The target is a DUF2147 domain-containing protein from Rhodobacterales. Its binding site is a face of β-strands bordered by loops, where small hydrophobic side chains lie among arginines and acidic residues. The binder is a nanobody, and both chains are numbered sequentially rather than by an antibody scheme.

Target sequence: MKPRAHSWAYAAFLICGVLYGGSAEAQAQSLAEALAGDWVGTGTLANGYEAVPQTGRCRVEIAQGEDKAVLDITGTCAIPSGRSRFALRAVLDGDNRVRAAARANGVEGTTQYAGTVTRTGLDIVSRAPIILDDAQFQSRFVIKLPAKNAFRMLHWLQPADAASARQTLAMDFQRKQGMP

Starting nanobody: QVQLVESGGGSVQAGGSLRLSCAASGRTISAYDMAWFRQAPGKERENVAVISSSGGSTYYAESVKGRFTISRDNAKNTVYLQMNSLKPEDTAVYYCAAVLLSGGTAVKPSEVWYWGQGTQVTVSS

The predicted pose of the binder on its target:
């Protein structure tokens, strides 16, 4: 006769397995859901590797796709010396991995990225050199989500022939209140 | 991972039509911009059409404009290429491709994340 302890252990295992069946997709979906919306940011932006960082503002819209592990990020940033526009799509592939592609003014073509994602952020690096101002760079994006209504976006450029990376973007975002 | 499988290729006389299909599996294609490429013998693979993830915008190479139509059905996880007024110059292996972000312009092979196996299209005089 199967003991009741065996039945309870099996049932408890199944229930725990379902409850703890959280996956890299669940973590990614949590991040995508937390980031969705309209955001206003302030911080520093250098409009190129050689540019001195300036205080600037960004407006960013983040949309979650029908596939809830997909993010579409569009933004416009302004500094005294100019404006930058960018678009990024990130797709979460499971196992805490992310693939992304981005376009930005001043950069040739569409840049492909790969990296890692958790419920609190993502960290992606360009898969091939990008061309900006007739030079080649590695590009790295980081998003940190320390709170429900705040996130930080960081970007670095590293020249193909130099050891040092330079931070070209450091923006702190808050949700935009009273959006029309 | 996304797997892409093309079908609908074959032989047709000049002036005829073919419809290619690309069935995707593994993940929904709703996250991807989708493209068709072709490669004729001795030539490099070239992008002939692109469709955005929503289906809201398209791009066509000049050599196929007005003759080819790309479409998608995200519910069926499938992309199509309707090819009309076919010419012998359209003879090639046709590849379905998935791209994260096309920007509404031609896609380079280096921007492709997933390729199909290809299907042969032969247009005879």
């Amino acid at each position: 006769m199967k003991p009741r302890a065996h039945s309870w252990a099996y049932a408890a295992f199944l229930i725990c397995g379902v409850l703890y069946g959280g996956s890299a997709e669940a973590q990614a979906q949590s991040l995508a859901e937390a980031l969705a919306g309209d955001w206003v940011g302030t911080g520093t932006l250098a409009n190129g590797y050689e540019a001195v960082p300036q205080t600037g503002r960004c407006r960013v819209e983040i949309a979650q796709g029908e596939d809830k592990a997909v993010l579409d990020i569009t933004g416009t940033c302004a500094i005294p010396s100019g404006r930058s526009r960018f678009a990024l799509r990130a797709v979460l592939d499971g196992d805490n991995r992310v693939r992304a592609a981005a376009r930005a003014n001043g950069v040739e073509g569409t840049t492909q990225y790969a990296g890692t994602v958790t419920r609190t952020g993502l960290d992606i690096v360009s898969r091939a050199p990008i061309i900006l101002d007739d030079a080649q760079f590695q590009s790295r994006f980081v998003i940190k989500l320390p709170a429900k209504n705040a996130f930080r976006m960081l970007h670095w450029l590293q020249p193909a022939d130099a050891a040092s990376a330079r931070q070209t973007l450091a923006m702190d975002f808050q949700r935009k209140q009273g959006m029309p | 991972q996304v797997q892409l499988v093309e079908s609908g290729g074959g032989s047709v006389q000049a002036g005829g039509s073919l419809r290619l299909s690309c069935a995707a599996s593994g993940r929904t294609i709703s996250a991807y911009d989708m493209a068709w490429f072709r490669q004729a013998p001795g030539k490099e693979r070239e992008n002939v059409a692109v469709i955005s993830s929503s289906g809201g915008s398209t791009y066509y190479a000049e050599s196929v404009k007005g003759r080819f139509t790309i479409s998608r059905d995200n519910a069926k996880n499938t992309v199509y290429l309707q090819m009309n007024s076919l010419k012998p110059e359209d003879t090639a292996v046709y590849y379905c491709a998935a791209v994260l972000l096309s920007g509404g312009t031609a896609v380079k092979p280096s921007e492709v994340w997933y390729w199909g196996q290809g299907t042969q299209v032969t247009v005879s005089s």

All structures and outcomes here are computed predictions, not laboratory measurements. Each variant is made from and compared with the current lead, initially the starting nanobody.

## Variant 1: Leu100→Ala, Leu101→Phe, Trp113→Asp

These mutations fall in the binder's CDR3. Leu100 rests on target Val91, Arg99, Ala100 and Ala101, and its backbone hydrogen-bonds to Arg89. Binder Leu101 covers target Ala101 through Arg103, while Trp113 lies against target Arg99 and Arg127 and hydrogen-bonds to Gln112.

Predicted affinity is far lower, and the model finds no reliable binding arrangement. Disrupted packing is a plausible cause, but no single mutation can be blamed.

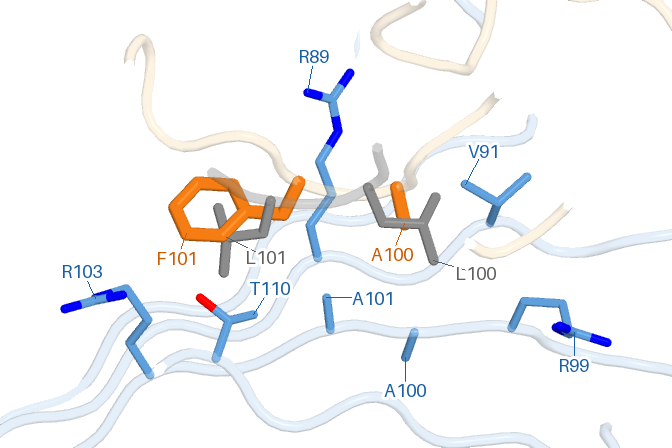
Binder Leu101→Phe and Leu100→Ala near target Arg89, Ala101 and Arg103, with old side chains gray, new ones orange and target residues blue. The close-ups each come from a single predicted structure, whose polar contacts are dashed; the text counts only contacts that most of the models share.

## Variant 2: Ser53→Val, Ser102→Arg, Gly103→Ala

Binder Ser53, in CDR2, hydrogen-bonds to target Arg89. In CDR3, Ser102 grazes target Arg103 and Thr110, and Gly103 just reaches target Arg103.

The variant scores above the start and becomes the current lead. Binder Arg102 makes a backbone hydrogen bond to target Arg103, and Ala103 settles against target Gly109. Binder Leu101 gains a backbone bond to target Thr110, and Trp113 meets target Tyr113. Meanwhile, Val53 only brushes target Arg89, which loses its bonds to binder Asp33 and Leu100, and binder Thr28 leaves target Asp67. A closer CDR3 fit may outweigh these losses, although the mutations' contributions cannot be separated.

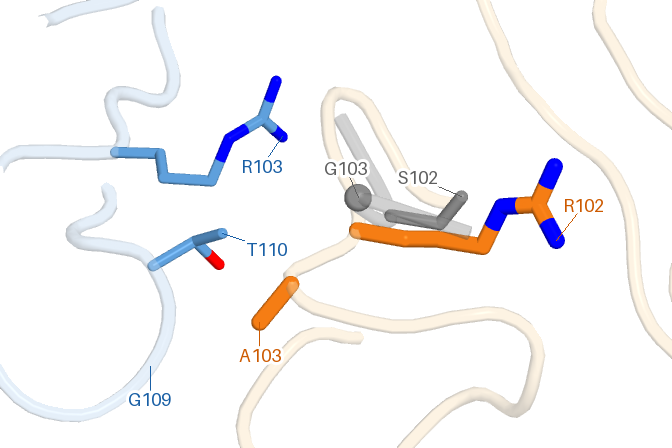
Binder Ser102→Arg and Gly103→Ala with target Arg103, Gly109 and Thr110.

## Variant 3: Ala103→Phe

The binder alanine touching target Gly109 is replaced by an aromatic residue. The mutation is predicted to weaken binding greatly, and no dependable complex emerges. A methyl group can sit close to this target loop, where a ring probably lacks room.

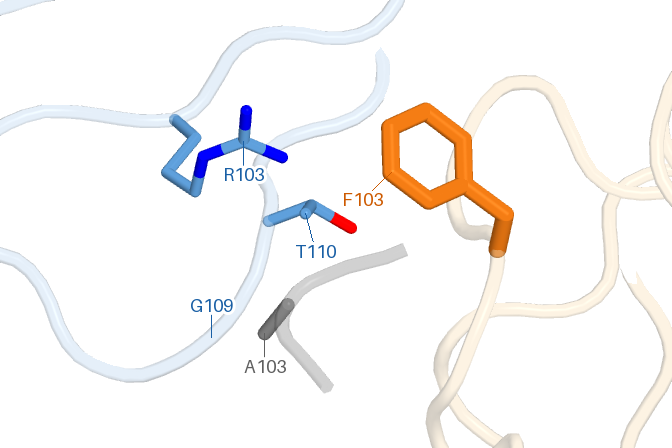
Binder Ala103→Phe, overlaid on the lead's pose, with target Arg103, Gly109 and Thr110.

## Variant 4: Arg27→Met, Ser30→Met, Glu111→Lys

In CDR1, Arg27 forms a salt bridge with target Asp93 while lying near the similarly charged Arg99, and Ser30 skims target Asp67. In CDR3, Glu111 lightly touches target Thr110 and Gln112.

This combination scores far below the current lead and cannot be placed reliably. Losing the salt bridge could contribute, as could bringing lysine toward an arginine-rich surface.

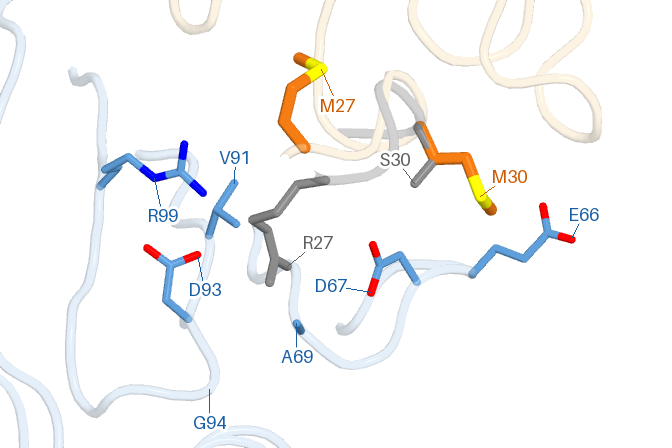
Binder Arg27→Met and Ser30→Met, overlaid on the lead's pose, with target Asp67, Asp93 and Arg99.

## Variant 5: Leu100→Tyr

In the current lead, binder Leu100 nestles against target Arg89, Ala100 and Ala101. With tyrosine there, the nanobody is much less likely to bind, by the model, and its position is uncertain. The longer, flatter side chain may fit poorly where leucine sits.

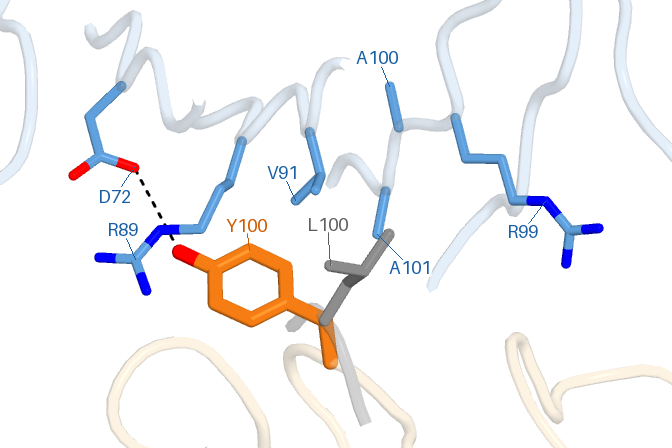
Binder Leu100→Tyr with target Arg89, Val91, Ala100 and Ala101.

## Variant 6: Asp33→Glu

Binder Asp33, in CDR1, has no persistent target contact in the current lead. Glutamate keeps its charge and adds a methylene group.

Predicted affinity is higher, and the mutation is carried forward. Glu33 also lacks a lasting contact. Elsewhere, binder Leu101 exchanges packing against target Arg103 for Ala87, and binder Ala31 loses its backbone bond to target Arg89. These shifts do not clearly explain the gain.

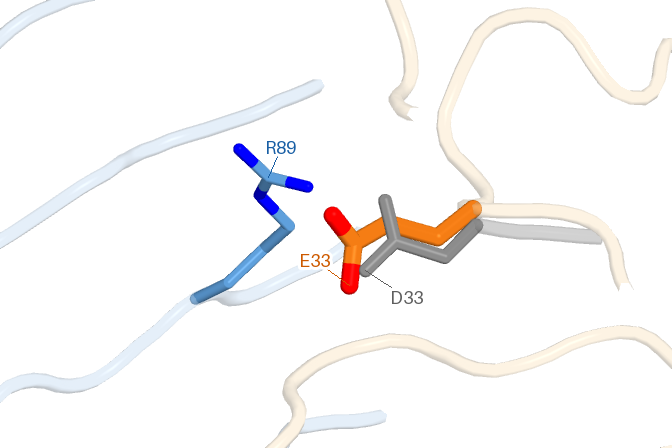
Binder Asp33→Glu with target Arg89.

## Variant 7: Trp113→Tyr

Binder Trp113 lies against target Arg99, Gln112, Tyr113 and Arg127, with a hydrogen bond to Gln112. Tyrosine is predicted to strengthen binding, making this variant the current lead.

The new residue keeps those packing partners, hydrogen-bonds to the backbone of target Tyr113, and uses its own backbone to bond to target Arg127. Binder Ala31 regains its bond to target Arg89, while hydrogen bonds from binder Ser30 to target Asp67 and binder Glu111 to target Thr110 are lost. The smaller ring probably preserves aromatic packing while allowing better polar pairing.

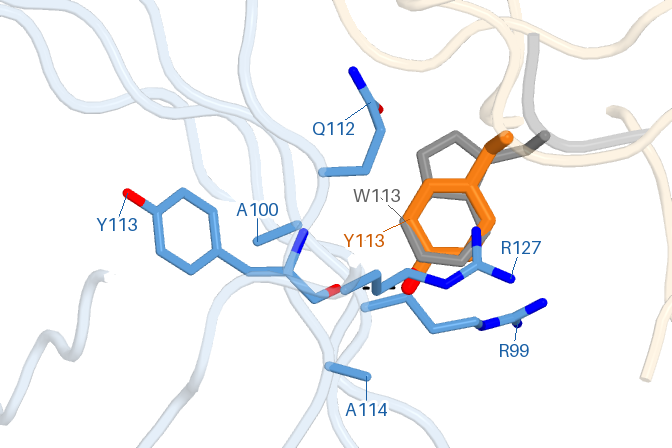
Binder Trp113→Tyr with target Arg99, Gln112, Tyr113 and Arg127.

## Variant 8: Ala103→Thr

Binder Ala103, still resting on target Gly109, becomes a branched, polar residue. The variant scores far below the current lead.

Threonine keeps that contact, but binder Lys108 loses its salt bridge to target Glu108, and binder Glu111 its bond to the backbone of target Thr110. Even modest extra bulk here may displace neighboring parts of CDR3.

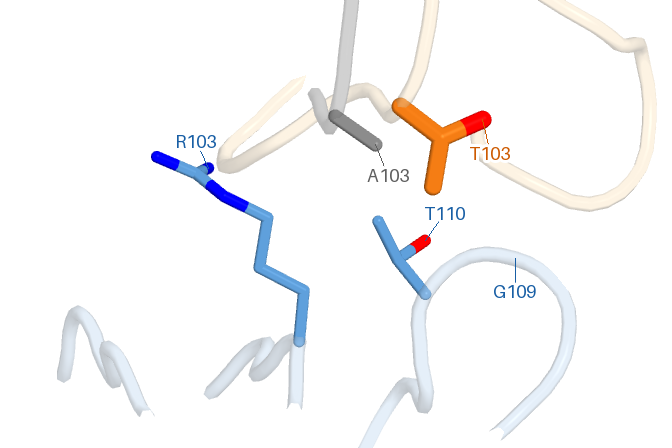
Binder Ala103→Thr with target Arg103, Gly109 and Thr110.

## Variant 9: Ser30→Ala

Binder Ser30 makes only glancing contact with target Asp67. Removing its hydroxyl leaves predicted affinity about the same, so the lead retains serine. Alanine has no consistent target partner, suggesting that the original contact contributes little.

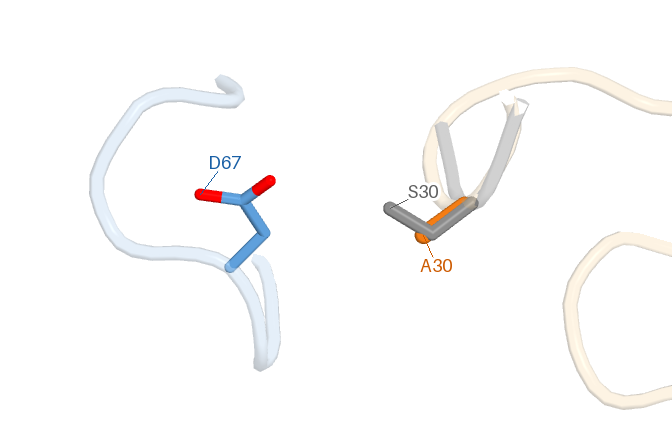
Binder Ser30→Ala with target Asp67.

## Variant 10: Leu100→Asp

Binder Leu100, now packed against target Arg99 and Ala100, becomes acidic. Modelled binding weakens sharply, with no well-defined complex. Despite the nearby arginines, this spot seems to need hydrophobic packing, and stripping water from a carboxylate is costly.

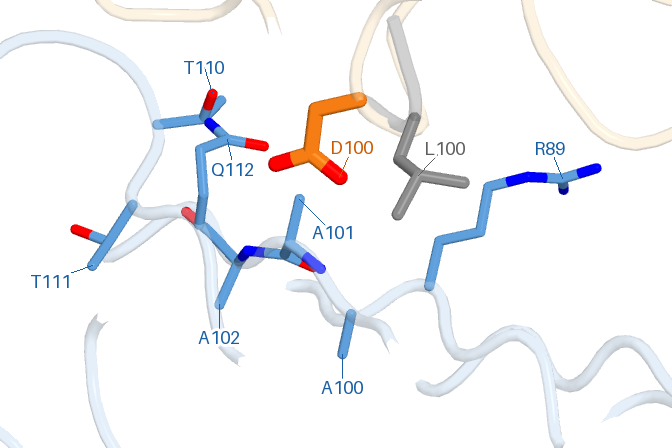
Binder Leu100→Asp, overlaid on the lead's pose, with target Arg89, Ala100 and Ala101.

## Variant 11: Arg27→Thr, Leu100→Val, Ser110→Asp

Binder Arg27 leans on target Asp93, and Leu100 on target Arg99 and Ala100. Ser110, in CDR3, grazes target Thr110 and Gln112.

Together the mutations give far lower predicted affinity. Thr27 hydrogen-bonds to target Asp93, and Val100 touches a broad patch including target Arg89, Val91 and Ala101. However, target Thr110 loses its packing with binder Leu101 and its backbone bond with Glu111, and the salt bridge from binder Lys108 to target Glu108 breaks. The new contacts apparently cannot compensate for losses along this target loop.

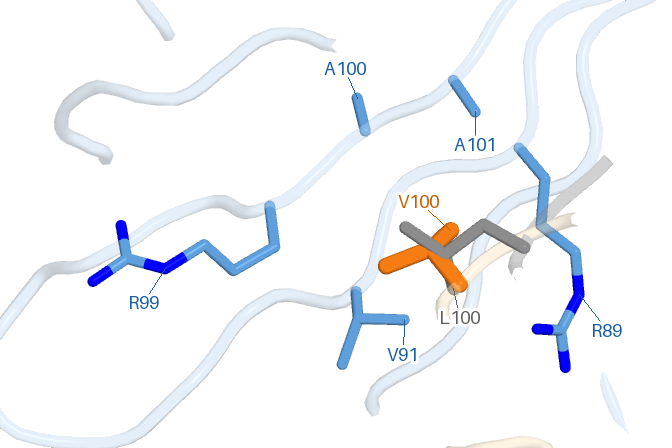
Binder Leu100→Val with target Arg89, Val91, Arg99, Ala100 and Ala101.

## Variant 12: Leu100→Lys, Glu111→Asp, Tyr114→Leu

Within CDR3, Leu100 contacts target Arg99 and Ala100, Glu111 bonds to the backbone of target Thr110, and Tyr114 both touches and hydrogen-bonds to target Arg99.

By the model, this variant is far less likely to bind, and its placement is unresolved. Positive charge among target arginines, a shorter acidic side chain and a missing phenol could each contribute.

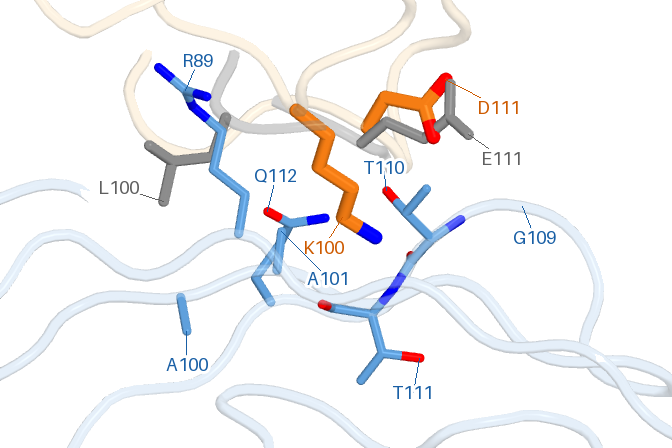
Binder Leu100→Lys and Glu111→Asp, overlaid on the lead's pose, with target Arg89, Ala100 and Thr110.

## Variant 13: Arg27→Ser, Leu101→Arg, Arg102→Gln

Binder Arg27 contacts target Asp93. Leu101 covers target Ala101, Ala102 and Thr110, with a backbone bond to the last, and the Arg102 backbone bonds to target Arg103.

The result scores far below the current lead, without a trustworthy bound structure. Forcing arginine onto the alanine patch is a reasonable suspect, though its effect is not isolated.

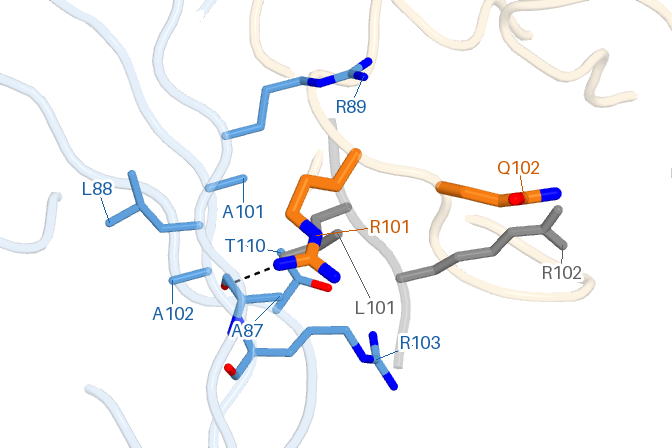
Binder Leu101→Arg and Arg102→Gln with target Ala101, Ala102, Arg103 and Thr110.

## Variant 14: Ser110→Asp

Binder Ser110, at the fringe of target Thr110 and Gln112, now changes alone. Predicted affinity is lower, so serine stays. Aspartate makes the same faint contacts, leaving the decline unexplained. Its milder penalty suggests that this mutation accounts for only part of the loss in variant 11.

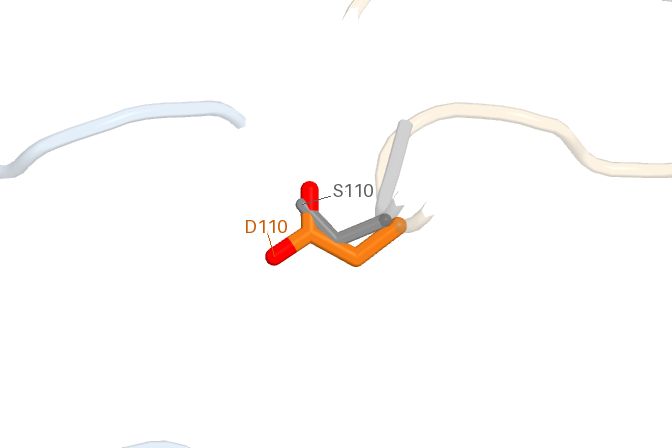
Binder Ser110→Asp, with no target residue close enough to be drawn.

## Variant 15: Leu100→Ala

This mutation trims the binder side chain lying on target Arg99 and Ala100 to a methyl group. It is predicted to weaken binding severely, and no convincing arrangement remains. Since tyrosine and aspartate also fare badly, leucine's size, shape and hydrophobicity probably all matter.

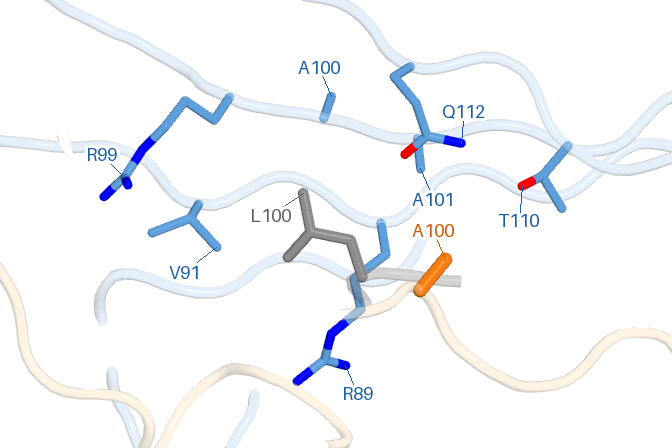
Binder Leu100→Ala, overlaid on the lead's pose, with target Arg89, Arg99 and Ala100.

## Variant 16: Leu101→Tyr

Binder Leu101 sits over target Ala101, Ala102 and Thr110, its backbone bonded to the threonine. The tyrosine variant scores far below the current lead, and the model cannot settle on a complex. A rigid ring may prevent the close approach that the backbone bond requires.

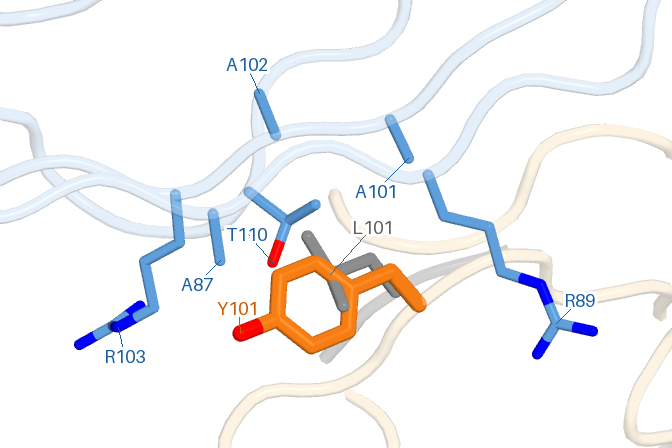
Binder Leu101→Tyr with target Ala87, Ala101, Ala102 and Thr110.

## What the predictions favor

The best design is variant 7, carrying Asp33→Glu, Ser53→Val, Ser102→Arg, Gly103→Ala and Trp113→Tyr. Its predicted affinity is far higher than the start's, and its interface is modelled with confidence.

Final nanobody: QVQLVESGGGSVQAGGSLRLSCAASGRTISAYEMAWFRQAPGKERENVAVISVSGGSTYYAESVKGRFTISRDNAKNTVYLQMNSLKPEDTAVYYCAAVLLRAGTAVKPSEVYYWGQGTQVTVSS

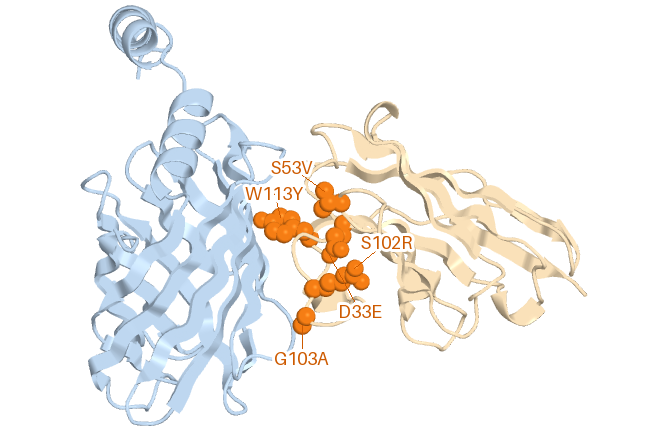
The final complex, with the target pale blue, the binder pale orange and side chains that differ from the start as orange spheres.

CDR3 carries most of the interface. The predictions favor leucines at binder positions 100 and 101 over the target's alanine-rich strand, a small alanine at 103 against target Gly109, and tyrosine at 113 for combined packing and hydrogen bonding. Glutamate is preferred to aspartate at binder position 33, for unclear reasons.

The favored design also keeps polar links from binder Lys108 and Glu111 to the target's Glu108–Thr110 loop, from the binder Arg102 backbone to target Arg103, and from binder Tyr114 to target Arg99, although their individual worth is untested. The changes to avoid in the binder are shrinking, enlarging or charging Leu100, placing tyrosine at 101, adding bulk at 103 and introducing aspartate at 110.